# Side-chain replacements in a minibinder for a bacterial DinB-like protein

The target was a bacterial DinB-like domain-containing protein.

Target sequence: MDPRYPTGKFVFDPQVTPEKRRISIVTIGSFPAELKAVLPLANFDRPYREGGWTGRQVVHHVADSHMNAFVRFRLALTEDKPTIKPYNEAEWAKLADSTTEDPAVSVQILDGLHRRWHRMLEAMSEADFARTAVHPDHGPVTNDWFLQLYAWHGRHHIGHIKLTAQ

Starting binder sequence: MSEEKKKEFKEKLQKLYEEFKKEGESDEDFLVAGYKLFVDFFGMNNVDVDDFLEIYHELKSRN

Backbone model:
């Protein structure tokens, strides 16, 4: 198993069905509970691999990433083909709060964020999921693409957090 | 996923379906509950949505 991808790399499935969409929505809605279930096992000061982020940095990264995800959905829902601004996650992970702050603070962010995010996803129509944004690395992508990516992303980093226990 | 574990899960999913049918719960609620059971049974890092949906559809076709 490659410790960088404990759940495997993200692969978008273009055969989007209402059932698969519902499962992805549930996965995003359940993420804070899934995260909290693994945190007692974590070592927040230990990298999940050599040269990797510490468990602390991983938790704060997930909050950073999912705040950006929430905004990306909102932009795609309210603007015509908005351009997505990427961010340098490696440089963000080096910032003082990412390296020193109590992980519980980011868990609090995720609780509120995912509650609103889940509610937003539940209200989206077929047309809403078909709306697009322009990603600089992937080109035009839909809200279905974001949905699958972020359903994967939470579990991906839960995998990293679990690796710090070793 | 081992064939033994898959068979065990199928039995658990059938029991869950019967409970949902008895209580008058919707197909969507059963889908969600079934997937959560799948995740709990196999672990969140070891699940494939297509594997779950194959089992789910097989059950639905029999009932």
């Amino acid at each position: 198993m490659d410790p960088r991808y404990p759940t495997g790399k993200f692969v978008f499935d273009p055969q989007v069905t209402p059932e698969k969409r519902r499962i992805s929505i549930v996965t995003i809605g359940s993420f804070p509970a899934e995260l909290k279930a693994v945190l007692p096992l974590a070592n927040f000061d230990r990298p999940y691999r050599e040269g990797g982020w510490t468990g602390r940095q991983v938790v704060h990264h997930v909050a950073d990433s999912h705040m950006n995800a929430f905004v990306r959905f909102r932009l795609a829902l309210t603007e015509d083909k908005p351009t997505i601004k990427p961010y340098n996650e490696a440089e963000w992970a080096k910032l003082a709060d990412s390296t020193t702050e109590d992980p519980a603070v980011s868990v609090q962010i995720l609780d509120g964020l995912h509650r609103r995010w889940h509610r937003m996803l539940e209200a989206m129509s077929e047309a809403d999921f078909a709306r697009t944004a322009v990603h600089p690395d992937h080109g035009p992508v839909t809200n279905d693409w974001f949905l699958q990516l972020y359903a994967w992303h939470g579990r991906h980093h839960i995998g990293h957090i679990k690796l710090t226990a070793q | 996923m081992s064939e033994e574990k898959k068979k065990e899960f199928k039995e658990k999913l059938q029991k869950l379906y019967e409970e949902f049918k008895k209580e008058g719960e919707s197909d969507e609620d059963f889908l969600v509950a079934g997937y959560k059971l799948f995740v709990d049974f196999f672990g969140m890092n070891n699940v494939d949505v297509d594997d779950f949906l194959e089992i789910y559809h097989e059950l639905k076709s029999r009932n």

All structures and binding effects described here were predicted by computation, and none was measured.

1. The first design changed binder glutamate 28 to histidine, tyrosine 35 to phenylalanine and asparagine 45 to valine. It was predicted to bind far worse than the starting binder, which remained the current lead. No reliable binding pose emerged. Glu28 had formed a salt bridge with target Arg22, Tyr35 had hydrogen-bonded to target Arg155, and Asn45 had rested against target Thr7. Losing the polar pairings may have mattered, since histidine lacks a negative charge and phenylalanine a hydroxyl.

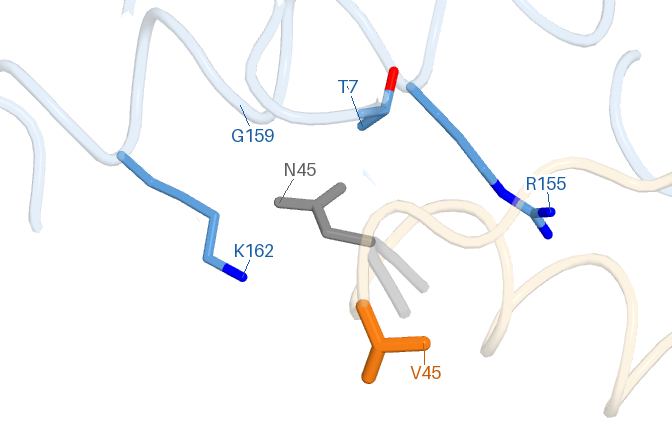
Asparagine 45 to valine on the earlier pose, near target Thr7, Arg155 and Lys162, with the old side chain gray, the new one orange and target residues blue. Only one of the repeated predictions is pictured each time, with dashes for its possible hydrogen bonds; the discussion ignores those that don't recur across predictions.

2. Binder tyrosine 35 to phenylalanine, methionine 44 to phenylalanine and lysine 60 to leucine came next. Predicted affinity increased, and this design became the current lead. In the binder's loop, Met44 had lain against target Glu34, Arg155 and Ile158; Phe44 kept these neighbors and also reached Thr27 and Phe31. Phe35 still touched target Ile23 but lost the hydrogen bond, and position 60 made no lasting contact. The broad ring at 44 was the likeliest contributor, although it was not tested alone.

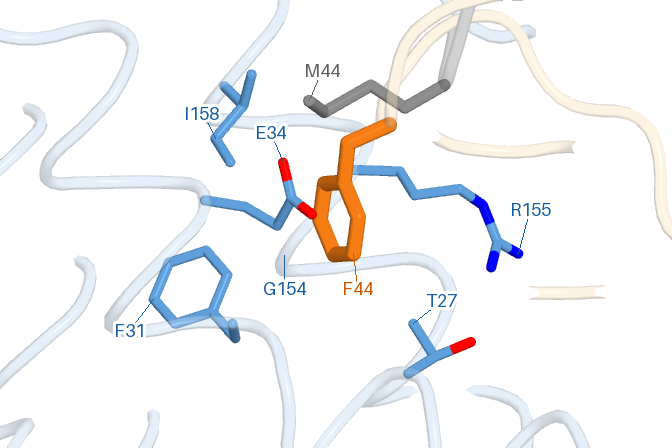
Methionine 44 to phenylalanine, among target Thr27, Phe31, Glu34, Arg155 and Ile158.

3. Changing binder asparagine 45 to valine and arginine 62 to glutamine was expected to help greatly, and both were carried forward. In the current lead, Asn45 had touched target Arg155, Ile158, Gly159 and Lys162, hydrogen-bonding to the last. Val45 lay against only Ile158 and Lys162, while binder Val47 gained contact with Arg155. Position 62 had no persistent target partner. A compact nonpolar group may have suited Ile158 better than an amide. Phe35 and Val45 had both appeared in design 1, suggesting that its setback came from His28 or from its different background, including Met44.

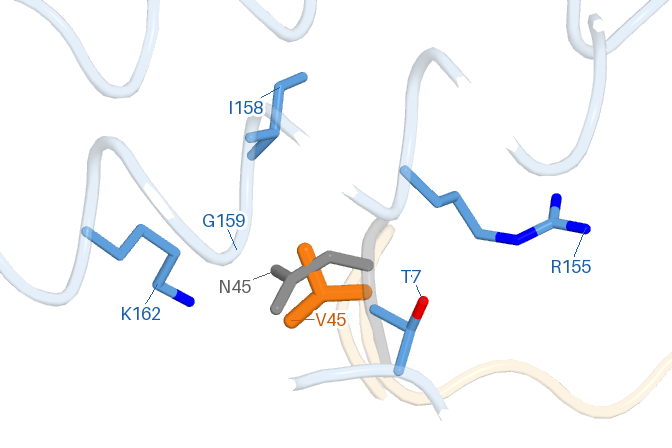
Asparagine 45 to valine, beside target Arg155, Ile158, Gly159 and Lys162.

4. In the binder's third helix, phenylalanine 52 to leucine, tyrosine 56 to histidine and histidine 57 to lysine were combined. They were predicted to destabilize the complex severely and were dropped. Phe52 had covered target Ile23, Tyr56 had grazed target Glu19, and His57 had hydrogen-bonded to that glutamate. The variant's placement was uncertain, but lysine's favorable charge apparently could not make up for the altered rings.

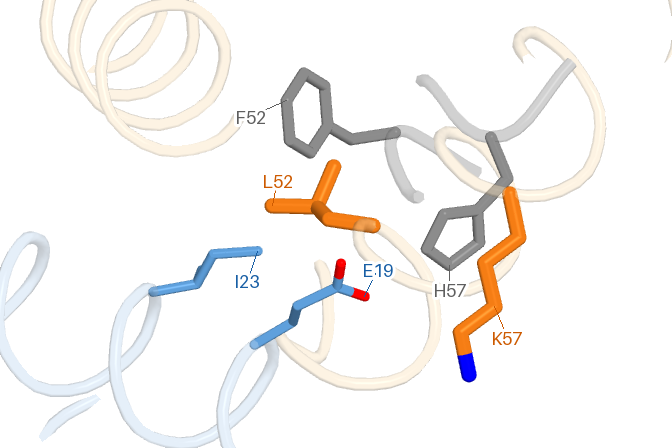
Histidine 57 to lysine and phenylalanine 52 to leucine on the earlier pose, with target Glu19 and Ile23.

5. A design with binder leucine 31 to phenylalanine, phenylalanine 35 to alanine and leucine 53 to tyrosine was predicted to bind much worse, leaving the current lead in place. Leu31 had lain against target Glu19 and Arg22, Phe35 against Ile23, and Leu53 against Glu19, Lys20 and Ile23. Alanine may have left a hollow while the new rings crowded nearby, though no dependable pose confirmed this.

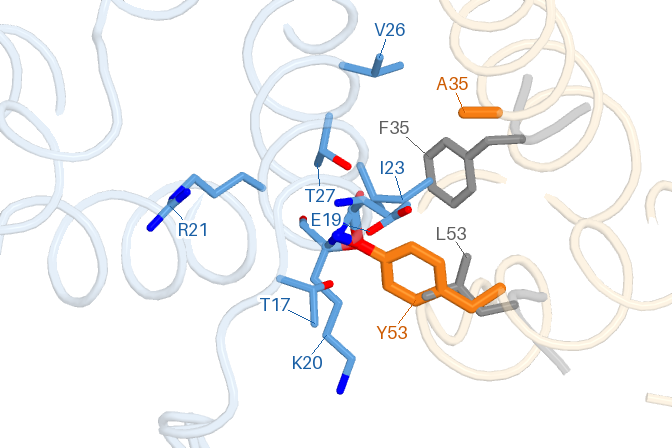
Leucine 53 to tyrosine and phenylalanine 35 to alanine, near target Glu19, Lys20 and Ile23.

6. Binder leucine 31 to phenylalanine was then paired with valine 45 to isoleucine and leucine 53 to phenylalanine. Predicted affinity decreased sharply, and the design, whose position on the target was unresolved, was set aside. Each replacement kept a nonpolar side chain but enlarged it. The leucines along target Glu19, or the valine against target Ile158, may already have filled the available space.

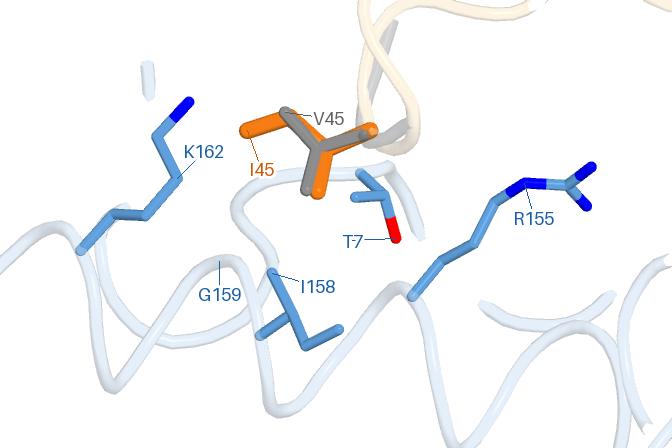
Valine 45 to isoleucine, with target Thr7, Ile158 and Lys162.

7. The replacements here were binder glutamate 28 to aspartate, phenylalanine 35 to tyrosine and phenylalanine 44 to tyrosine. They were predicted to be very harmful and were not kept. Asp28 preserved the salt bridge to target Arg22 but not the packing against it, and Tyr35 restored the hydrogen bond to target Arg155. Tyr44 touched target Glu34 and Ala37, having lost Thr27, Phe31, Arg155 and Ile158. Its hydroxyl may have been hard to bury, making this shift the most plausible cause.

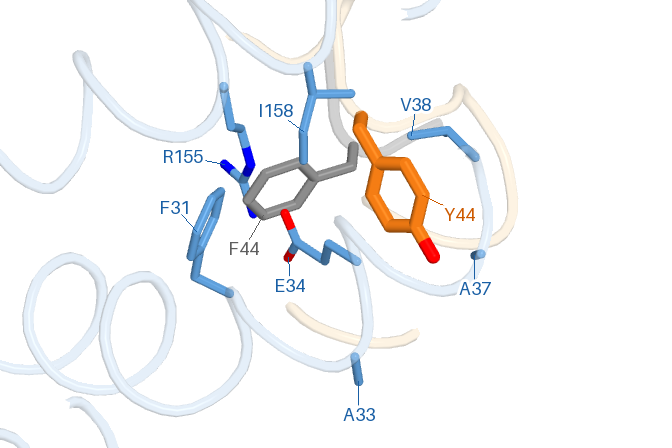
Phenylalanine 44 to tyrosine, near target Phe31, Glu34, Ala37 and Ile158.

8. Binder glutamate 19 to lysine, aspartate 40 to lysine and aspartate 48 to asparagine were introduced together. The design was predicted to bind better and became the current lead. None of the new side chains held a lasting target contact, but Asp40 had sat near target Glu34, so relief of like-charge repulsion was a possible explanation. The binder also became more positive overall. Binder Val45 exchanged target Lys162 for Gly159, and binder Val47 lost its contact with Arg155.

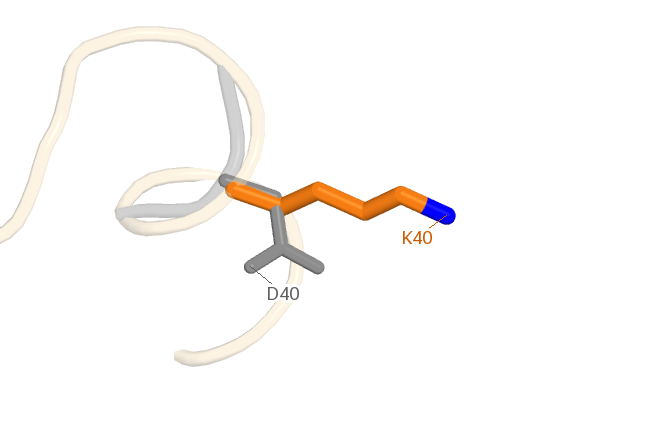
Aspartate 40 to lysine, with no target residue close enough to be drawn.

9. Changing binder glutamate 28 to aspartate, leucine 31 to arginine and phenylalanine 44 to leucine was expected to hurt badly, so the current lead stood. No trustworthy pose was obtained. Arg31 would have put a positive charge where leucine had lain against target Arg22, while Leu44 probably covered less of the patch around target Phe31 and Ile158.

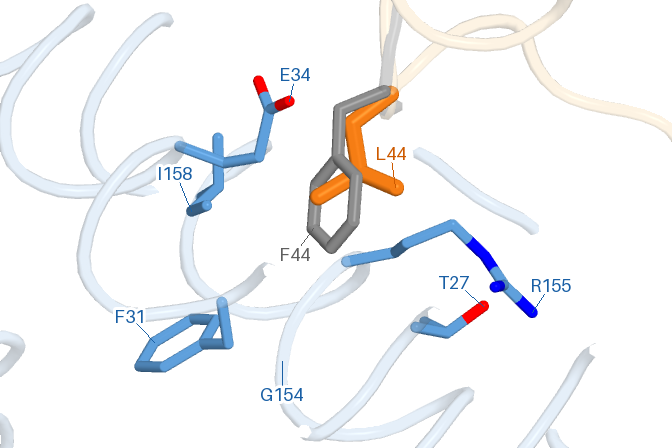
Phenylalanine 44 to leucine on the earlier pose, with target Thr27, Phe31 and Ile158.

10. With binder glutamate 28 to tyrosine, valine 32 to tyrosine and valine 45 to leucine, predicted affinity decreased steeply, and the design was discarded. Its binding geometry was unclear. Tyr28 could not form the salt bridge with target Arg22. Val32 had nestled against target Arg22 and Val26, and Val45 against Thr7, Ile158 and Gly159, where larger groups may not have fitted.

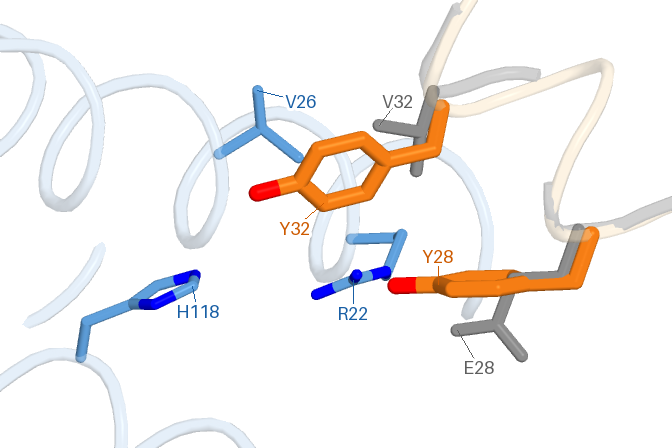
Glutamate 28 to tyrosine and valine 32 to tyrosine on the earlier pose, near target Arg22 and Val26.

11. Binder phenylalanine 35 to leucine, phenylalanine 44 to leucine and histidine 57 to phenylalanine were predicted to be strongly harmful as a group. The design lacked a credible pose and was not retained. The leucines offered less surface to target Ile23 and Phe31, and Phe57 could not hydrogen-bond to target Glu19. Nonpolar character alone seemed insufficient.

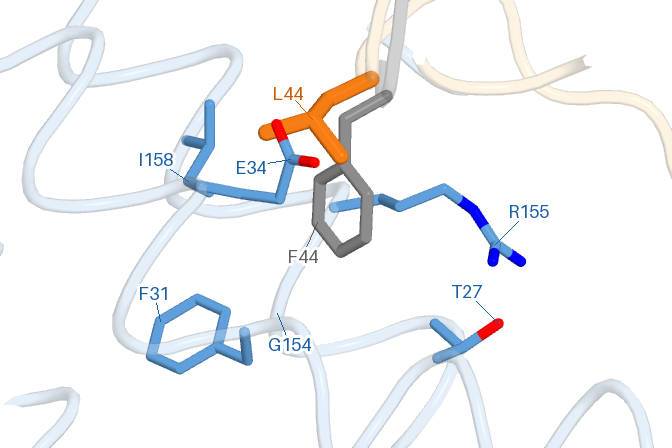
Phenylalanine 44 to leucine on the earlier pose, among target Phe31, Glu34 and Arg155.

12. Another design carried binder phenylalanine 35 to valine, phenylalanine 44 to glycine and leucine 53 to phenylalanine. It was predicted to bind far worse, with no settled placement, and the current lead was kept. Glycine removed the side chain that had spanned target Thr27 to Ile158 and may have loosened the loop. Around target Ile23, a ring added at 53 apparently did not compensate for the losses.

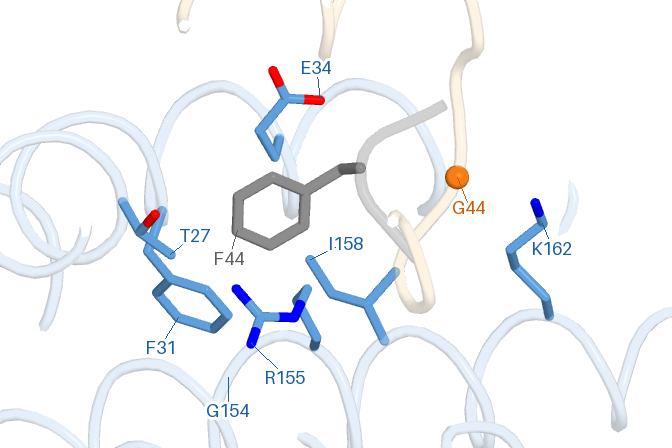
Phenylalanine 44 to glycine on the earlier pose, with target Thr27, Phe31 and Ile158.

13. In the binder's first helix, lysine 5 to arginine and phenylalanine 20 to leucine were tried. They were predicted to be harmless but brought no clear gain, so they were not adopted. Neither position engaged the target consistently before or after, and each kept its general chemistry.

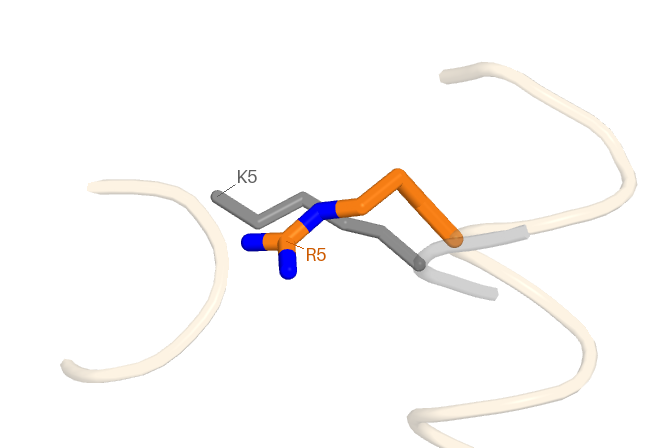
Lysine 5 to arginine, with no target residue near enough to be shown.

14. Binder lysine 36 to arginine, phenylalanine 52 to glycine and leucine 53 to phenylalanine were expected to hurt considerably and were left behind. Lys36 had rested on target Val26, and Phe52 and Leu53 on target Ile23. The new arrangement was doubtful, but glycine would have removed nonpolar cover and could have weakened the third helix.

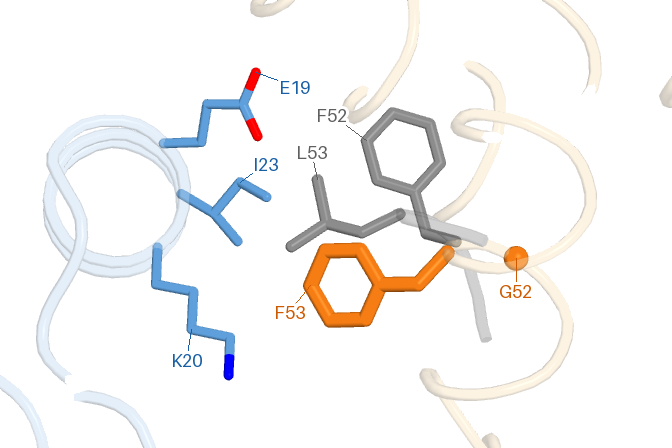
Leucine 53 to phenylalanine and phenylalanine 52 to glycine on the earlier pose, beside target Glu19, Lys20 and Ile23.

15. The combination of binder glutamate 28 to arginine, leucine 31 to glutamine and tyrosine 56 to phenylalanine was predicted to destabilize the complex greatly. It gave no reliable pose and was dropped. Charge reversal at 28 would have turned attraction to target Arg22 into repulsion, and Gln31 put an amide where leucine had packed against target Glu19 and Arg22. Tyr56 had made only a glancing contact.

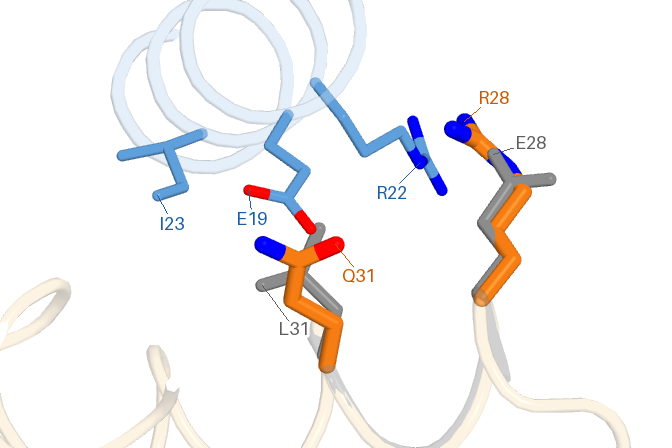
Leucine 31 to glutamine and glutamate 28 to arginine on the earlier pose, near target Glu19 and Arg22.

16. After binder leucine 31 to isoleucine, phenylalanine 52 to tyrosine and leucine 53 to glutamate, predicted affinity decreased greatly, and the current lead stayed. The pose was uncertain. Glu53 might have paired with target Lys20, but would also have brought charge against nonpolar Ile23 and acidic Glu19. The subtler replacements at 31 and 52 could not be judged separately.

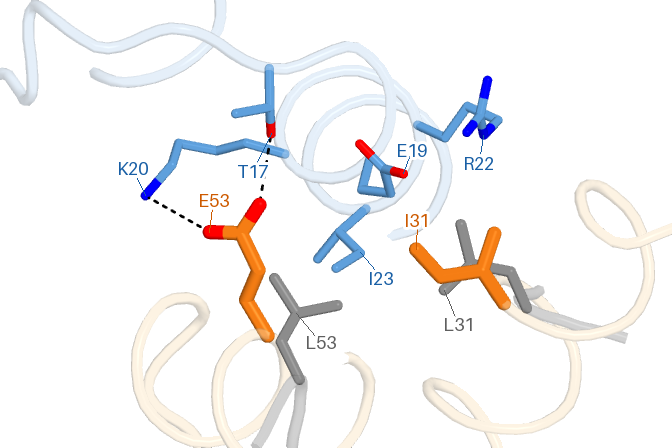
Leucine 53 to glutamate and leucine 31 to isoleucine, with target Glu19, Lys20, Arg22 and Ile23.

17. Binder glutamate 28 to tryptophan, aspartate 50 to leucine and leucine 53 to phenylalanine were made together. This design was predicted to bind much worse, could not be placed with confidence, and was not kept. It removed the acids that had formed salt bridges with target Arg22 and Lys20, and added nonpolar bulk seemed a poor substitute.

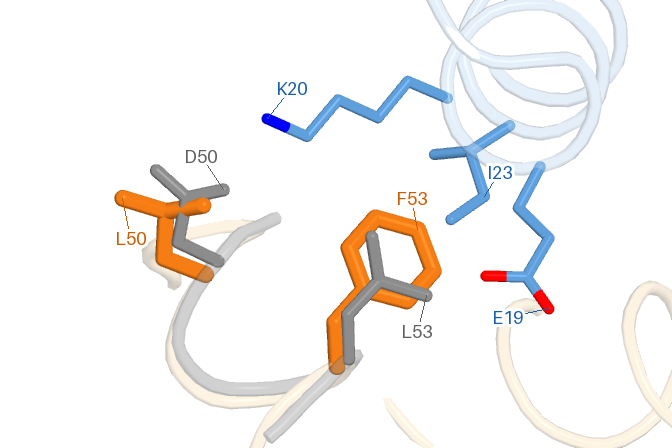
Leucine 53 to phenylalanine and aspartate 50 to leucine on the earlier pose, near target Glu19, Lys20 and Ile23.

The best design overall was design 8, which included the replacements from designs 2 and 3. It had a confidently modelled interface and was predicted to bind far better than the starting binder.

Final binder sequence: MSEEKKKEFKEKLQKLYEKFKKEGESDEDFLVAGFKLFVKFFGFVNVNVDDFLEIYHELLSQN

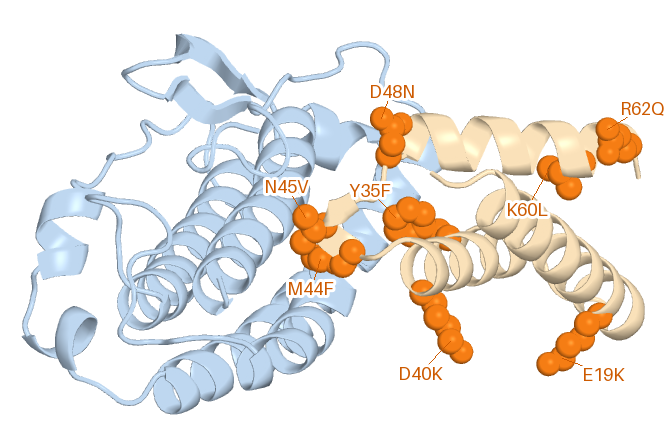
The final complex, with the target pale blue, the binder pale orange and side chains that differ from the start as orange spheres.

For this target, the predictions favored a binder loop with phenylalanine at 44, against target Thr27, Phe31, Glu34, Arg155 and Ile158, and a compact valine at 45, beside Ile158. They favored nonpolar cover of target Ile23 by binder Phe35, Val49, Phe52 and Leu53, with binder Leu31, Val32 and Lys36 along target Glu19, Arg22 and Val26. The retained polar pairings were binder Glu28 with target Arg22, binder Asp50 with target Lys20, and binder His57 with target Glu19.

The predictions disfavored designs that shrank the interface phenylalanines, added a hydroxyl at 44, enlarged the contacting valines and leucines, put charge at 31 or 53, or removed the salt bridges. They also leaned against an acid at binder position 40, near target Glu34. Because every design combined replacements, these preferences remained inferences about individual positions.